The target is a Mor transcription activator family protein from Enterobacterales, and the sequence used here may be just one domain of it.

Target sequence: MYISPMAIKRHKLYEEISKHVHAFVRSNGGDETFAEELSNGVVKLIANLFGGQNMTFPKDALYDMKYRDLILYKEYMGSKNIAVLSQKYGMSERGIRKVIERVREQLKTEKPSVKE

Starting binder, a 72-residue minibinder: SIRVSVRGQLRFIDALDRVLDTAFSSAPYFQENLSPEEKKRFKDQLLEDLFNVFMNTPDGRKIIYKLGQQPQ

Folding the sequences together gives this model.
């Protein structure tokens, strides 16, 4: 779907992004000028990067991963240090391994490209 | 709600991380007024917030779904 600059103002998602970025900057001590600059810039970059075609989407997903688990997995792939992750996340090393394995198993069942 | 894959979510996190790097690089005030540690903390918190915004809206989930559908 093409999203014009005018559509950015009416699109519910981009409105929510703008509000969140603006509020985030203000609550962290940034002034109004910075808040407007960053919120507008982020929305423009997102709209340009992720603009696309409509597609039929599957309903009802049971495989939404927690953000924590995704970040934990990415950190593991960078350092492979389970003891550090255990301390950082307040989880046993066994618990860390279980999260990593769950993400791996889900990735195995997902195909990056399907010709069928 | 629209089902999104783990692959799409991981790709989205990587893409959004780059978007934020670009946006912050275009803000001289941010570059001049924050230490590298503060910049990283600020970006990491905003990244999580935006991930949740996308996951909690139909159009945001559509974007993440499309990323999971891409080859390679």
């Amino acid at each position: 779907m093409y999203i014009s600059p005018m559509a950015i103002k009416r699109h519910k998602l981009y409105e929510e992004i703008s509000k969140h970025v603006h509020a985030f900057v203000r609550s962290n001590g940034g002034d109004e000028t910075f808040a407007e600059e960053l919120s507008n810039g982020v929305v423009k970059l997102i709209a340009n990067l992720f603009g696309g075609q409509n597609m039929t989407f599957p309903k009802d997903a049971l495989y939404d991963m927690k953000y924590r688990d995704l970040i934990l997995y990415k950190e593991y792939m960078g350092s492979k240090n389970i003891a550090v992750l255990s301390q950082k996340y307040g989880m046993s090393e066994r618990g860390i391994r279980k999260v990593i394995e769950r993400v791996r198993e889900q990735l195995k069942t997902e195909k990056p490209s399907v010709k069928e | 709600s629209i089902r999104v894959s783990v692959r799409g979510q991981l790709r989205f996190i990587d893409a959004l991380d780059r978007v934020l790097d670009t946006a912050f690089s275009s803000a001289p005030y941010f570059q001049e007024n924050l230490s590298p540690e503060e910049k990283k903390r600020f970006k990491d918190q905003l990244l999580e917030d935006l991930f949740n915004v996308f996951m909690n809206t139909p159009d945001g989930r559509k974007i993440i779904y499309k990323l999971g559908q891409q080859p390679q």

The site spans helices and loops of the target. It offers hydrophobic side chains such as Phe24, Phe34, Leu38, Ile46, Phe50 and Leu107, alongside charged ones such as Asp60, Asp64, Lys74 and Glu110.

All structures and binding outcomes here are computed from models of the complex, and none is measured. Each round alters the baseline, meaning the best binder so far. The starting binder cannot be placed reliably on the target, so its contacts are unknown.

Round 1. What comes of valine in place of Ala15, valine in place of Tyr29 and leucine in place of Ile63, in binder helices 1, 2 and 4?

Prediction: Modelled affinity is about the same, and the baseline stays. The variant has no dependable placement either.

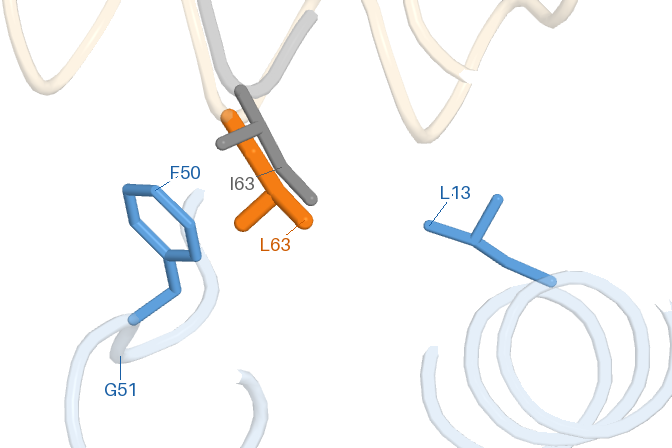
Leucine in place of Ile63 is shown with target Leu13, Phe50 and Gly51, with the old side chain gray, the new one orange and target residues blue. Throughout, dashed lines are the polar contacts of just the one model drawn; a bond that most other predictions lack is treated as absent in the text.

Round 2. How does alanine in place of Lys62, in helix 4, fare?

Prediction: Removing this positive charge brings no appreciable predicted change. The binder's position remains uncertain, and lysine stays.

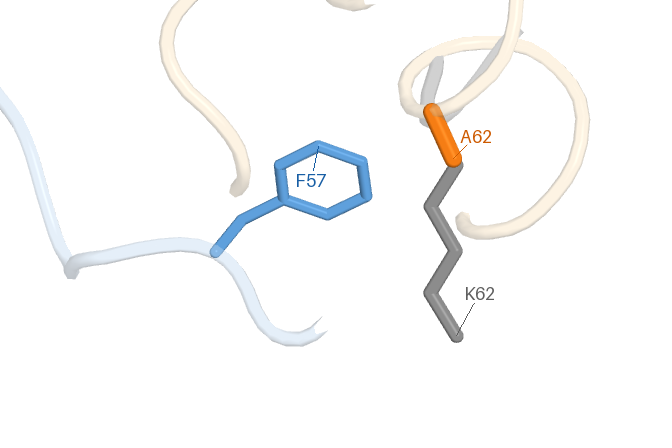
Alanine in place of Lys62 is shown with target Phe57.

Round 3. What about lysine in place of Arg3, in the binder's N-terminal loop?

Prediction: The variant performs much like the baseline in silico and is dropped. It preserves the charge and leaves the binding mode unresolved.

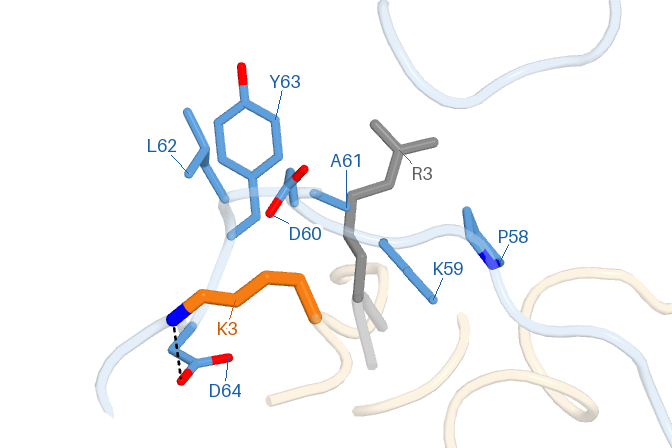
Lysine in place of Arg3 is shown with target residues Pro58 through Asp64.

Round 4. What follows from glycine in place of Ala15, tyrosine in place of Phe30 and leucine in place of Glu48, in helices 1, 2 and 3?

Prediction: Expected affinity holds level, and no clear interface emerges. The set is not kept.

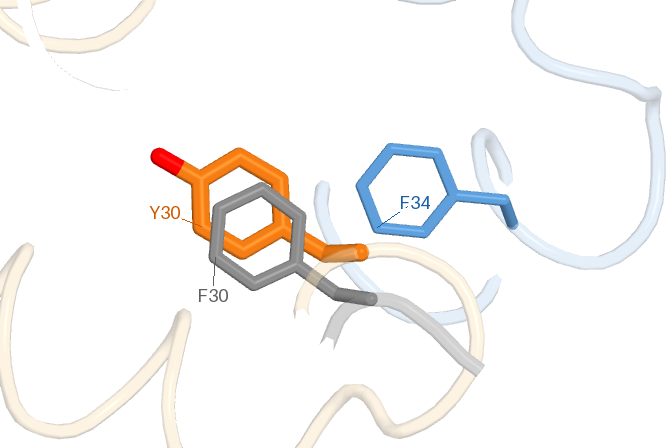
Tyrosine in place of Phe30 is shown with target Phe34.

Round 5. What does tryptophan in place of Ile2 do in the N-terminal loop?

Prediction: There is neither a predicted gain nor a loss. The large ring does not settle the binder onto the target, and isoleucine stays.

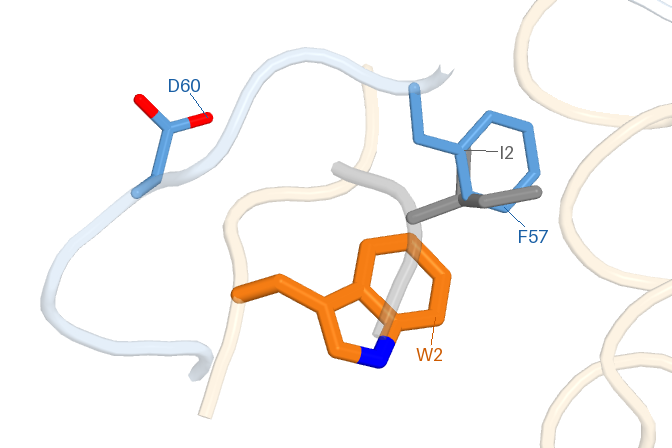
Tryptophan in place of Ile2 is shown with target Phe57 and Asp60, with the old binder overlaid on the new pose.

Round 6. How does the binder respond to tyrosine in place of Val6, at the start of helix 1?

Prediction: It is predicted to bind more weakly, so valine stays. The aromatic ring may be too bulky here, but no trustworthy contacts are available to explain the result.

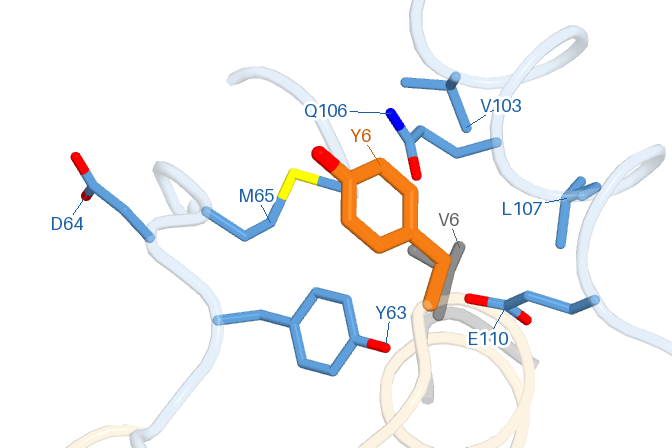
Tyrosine in place of Val6 is shown with target residues including Met65, Gln106, Leu107 and Glu110.

Round 7. What is the effect of tyrosine in place of Phe54, in helix 3?

Prediction: The added hydroxyl leaves computed affinity about where it was and the placement still in doubt. The baseline stands.

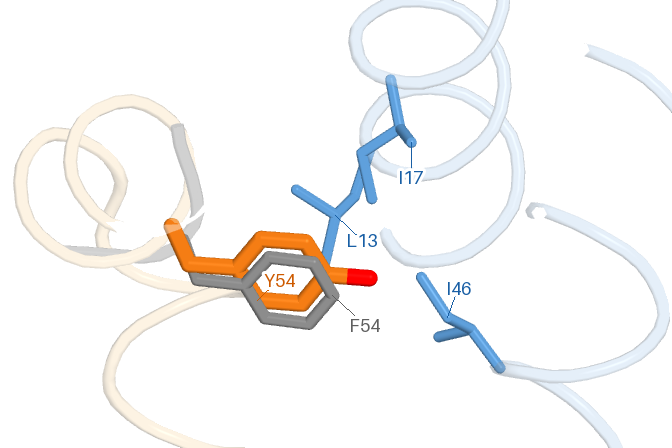
Tyrosine in place of Phe54 is shown with target Leu13, Ile17 and Ile46.

Round 8. What happens with phenylalanine in place of Leu67, in helix 4?

Prediction: Binding is expected to be similar, again without a well-defined interface. Leucine is retained.

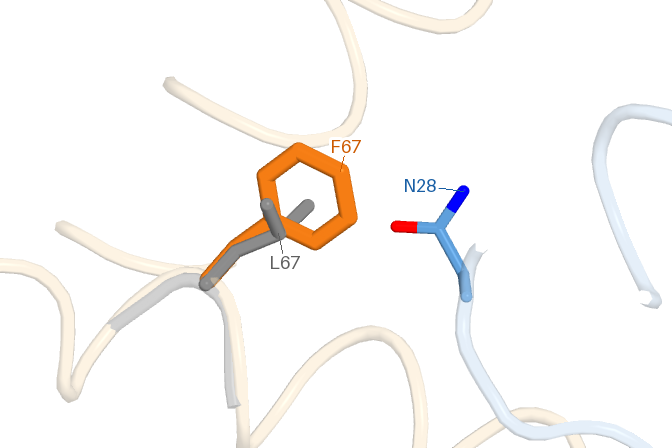
Phenylalanine in place of Leu67 is shown with target Asn28, with the old binder overlaid on the new pose.

Round 9. How does leucine in place of Phe24, in helix 1, fare?

Prediction: This is a predicted gain, and it becomes the baseline. The binder now takes a definite position, with its Leu24 against target Leu38. A branched aliphatic side chain probably fits this hydrophobic helix face better than a rigid ring does.

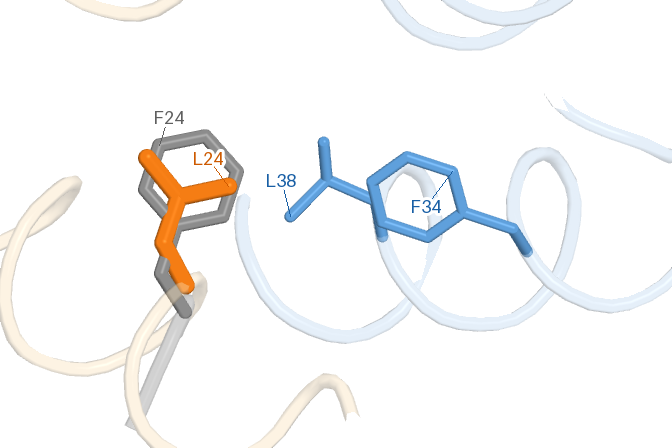
Leucine in place of Phe24 is shown with target Phe34 and Leu38.

Round 10. What comes of valine in place of Arg3, tyrosine in place of Leu46 and leucine in place of Gly60? In the baseline, loop residue Arg3 rests on target Ala61 and Tyr63, Leu46 in helix 3 meets target Phe24, and Gly60 in helix 4 grazes target Leu13.

Prediction: Predicted affinity falls, and the set is discarded. The binder loses its defined position. Extra bulk at 46 or 60 could crowd the interface, or the loop could miss its arginine, but the effects cannot be separated.

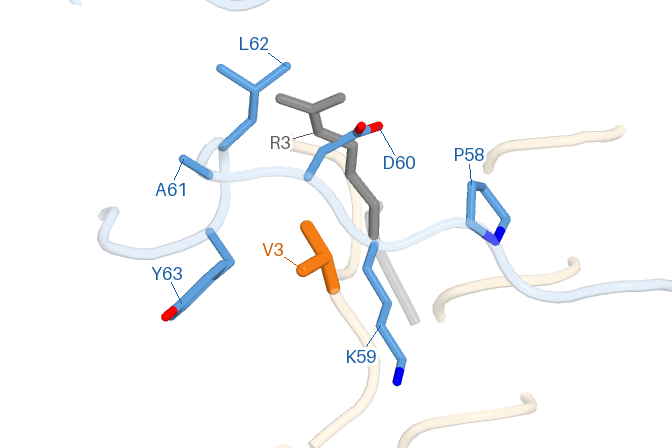
Valine in place of Arg3 is shown with target residues Pro58 through Tyr63.

Round 11. What follows from leucine in place of Arg7, leucine in place of Phe12 and tyrosine in place of Phe30? In helix 1, the Arg7 backbone hydrogen-bonds to target Glu110, and Phe12 lies against target Phe50. Phe30, in helix 2, contacts target Phe34.

Prediction: The trio outperforms the baseline in silico and is carried forward. Leu7 brushes target Leu107 and Glu110, while Leu12 and Tyr30 keep their predecessors' partners. Elsewhere, binder Val19, Val53 and Phe54 gain contact with target Ile46, Glu16 and Phe50, respectively, while binder Arg3 leaves target Ala61 and binder Leu50 leaves target Val21.

The smaller residue at 12 may let the helices settle around target Phe50, though no single substitution can take the credit. Tyr30 also appears in the neutral set of round 4, on a different background.

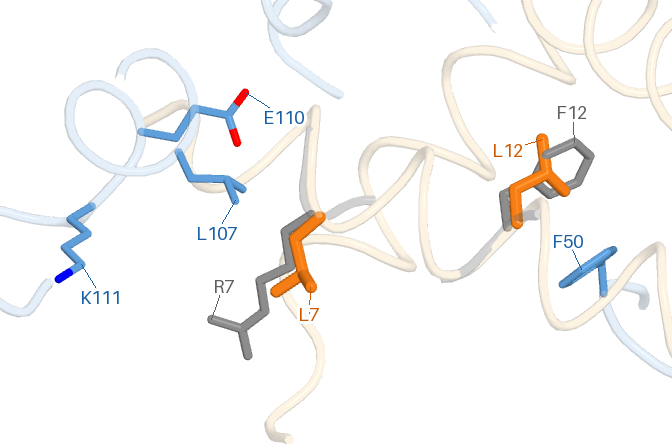
Leucines in place of Arg7 and Phe12 are shown with target Phe50, Leu107, Glu110 and Lys111.

Round 12. What about serine in place of Arg18, a helix 1 residue with no lasting target contact?

Prediction: Computed affinity hardly moves, and arginine stays. Serine does not engage the target either, which probably explains the tie. Elsewhere, binder Leu50 and Lys66 pick up target Val21 and Gln53, while binder Val6 stops packing against target Glu110.

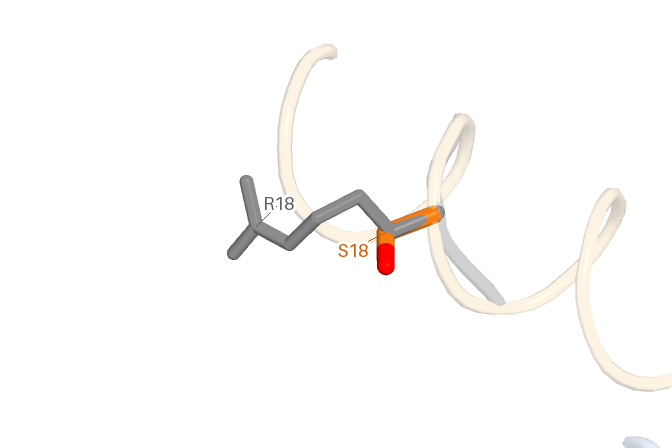
Serine in place of Arg18 is shown, with no target residue near enough to draw.

Round 13. What does lysine in place of Ser26 do at the end of helix 1, where serine has no consistent partner on the target?

Prediction: The variant is expected to bind about as well as the baseline and is not adopted. Lysine finds no steady partner either, so its charge seems to add little.

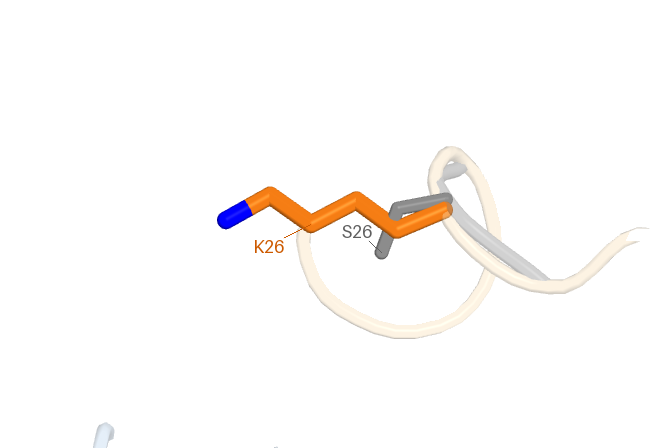
Lysine in place of Ser26 is shown, with no target residue within drawing range.

Round 14. What happens with threonine in place of Ser5, in the N-terminal loop? The serine nestles against target Leu62 and Tyr63 and hydrogen-bonds to the Tyr63 backbone. It also bonds to target Glu110 through both its side chain and its backbone.

Prediction: Predicted affinity rises sharply, making this the new baseline. Thr5 itself only packs against target Glu110, without the serine's hydrogen bonds, and binder Val6 loses its packing there. However, binder Arg3 now lies against target Pro58 and forms a backbone-to-backbone hydrogen bond with it, while binder Gln9 bonds to the backbone of target Met65.

Threonine's branching restricts the backbone and may favor a loop shape that presents these neighbors better. The benefit appears to lie beyond the substituted residue.

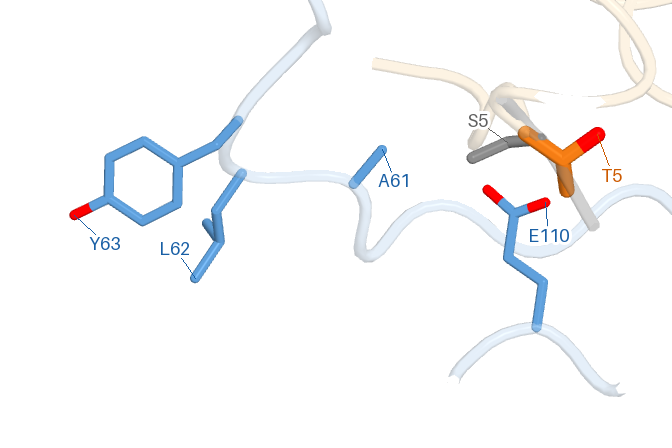
Threonine in place of Ser5 is shown with target Ala61, Leu62, Tyr63 and Glu110.

Round 15. What is the effect of serine in place of Asp44, a helix 3 residue that only skims target Tyr67?

Prediction: Modelled binding is essentially unchanged, and aspartate stays. Serine makes the same glancing contact, suggesting a peripheral position. Binder Leu7 gains packing on target Leu107, and binder Lys40 is no longer close to the like-charged target Lys88, without evident net benefit.

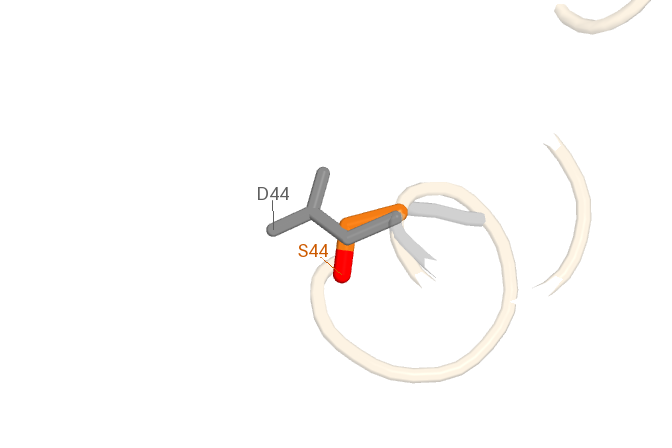
Serine in place of Asp44 is shown, with no target residue close enough to include.

Round 16. How does serine in place of Ala23 fare, where helix 1 lightly touches target Leu38, Val42 and Leu45?

Prediction: The two designs are about even in silico, so alanine stays. Serine brushes the same residues plus target Gly41. Such loose contact probably neither rewards nor penalizes a small hydroxyl.

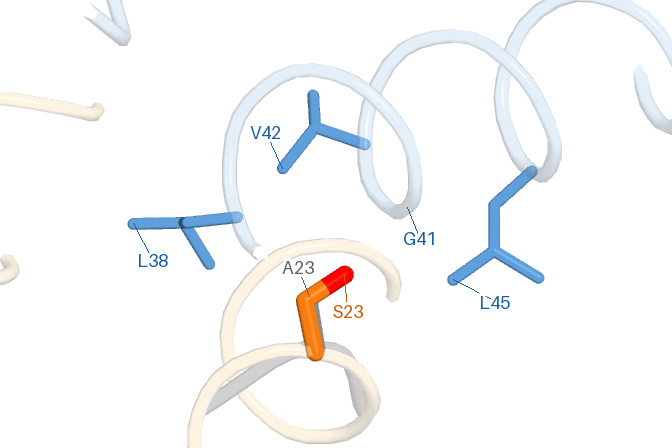
Serine in place of Ala23 is shown with target Leu38, Gly41, Val42 and Leu45.

The best design overall comes from round 14 and carries Thr5, Leu7, Leu12, Leu24 and Tyr30. It is predicted to bind far more tightly than the starting binder, and its interface is modelled with confidence.

Final sequence: SIRVTVLGQLRLIDALDRVLDTALSSAPYYQENLSPEEKKRFKDQLLEDLFNVFMNTPDGRKIIYKLGQQPQ

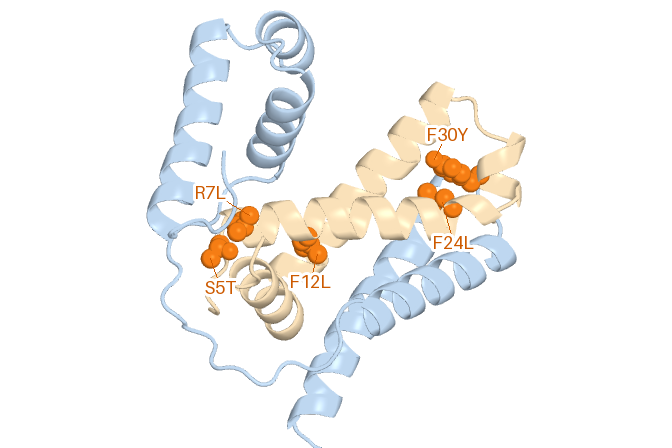
The final complex is shown with the target pale blue, the binder pale orange and the side chains that differ from the start as orange spheres.

Against this target, the predictions favor a broad hydrophobic face. On binder helix 1, aliphatic side chains suit it: Leu10 and Ile13 around target Leu70, Leu12 on target Phe50, Leu16 and Val19 on target Ile46, and Leu24 on target Leu38. Of these, only Leu24 is supported by a single substitution. Helix 3 mixes rings and leucine, with Phe42 and Leu46 on target Phe24, Phe51 on target Tyr67, and Phe54 on target Ile46 and Phe50.

The favored N-terminal loop has threonine at position 5, which accompanies hydrogen bonds from binder Arg3 and Gln9 to the target backbone. Complementary charges complete the modelled interface, pairing binder Arg3, Asp14 and Arg61 with target Asp60, Lys74 and Asp64, respectively.

The predictions argue against tyrosine at binder position 6, at least in the starting design, against returning to phenylalanine at 24, and against combining Val3, Tyr46 and Leu60. They show little to gain from the polar substitutions tried at 18, 23, 26 and 44, where the binder has little or no contact with the target.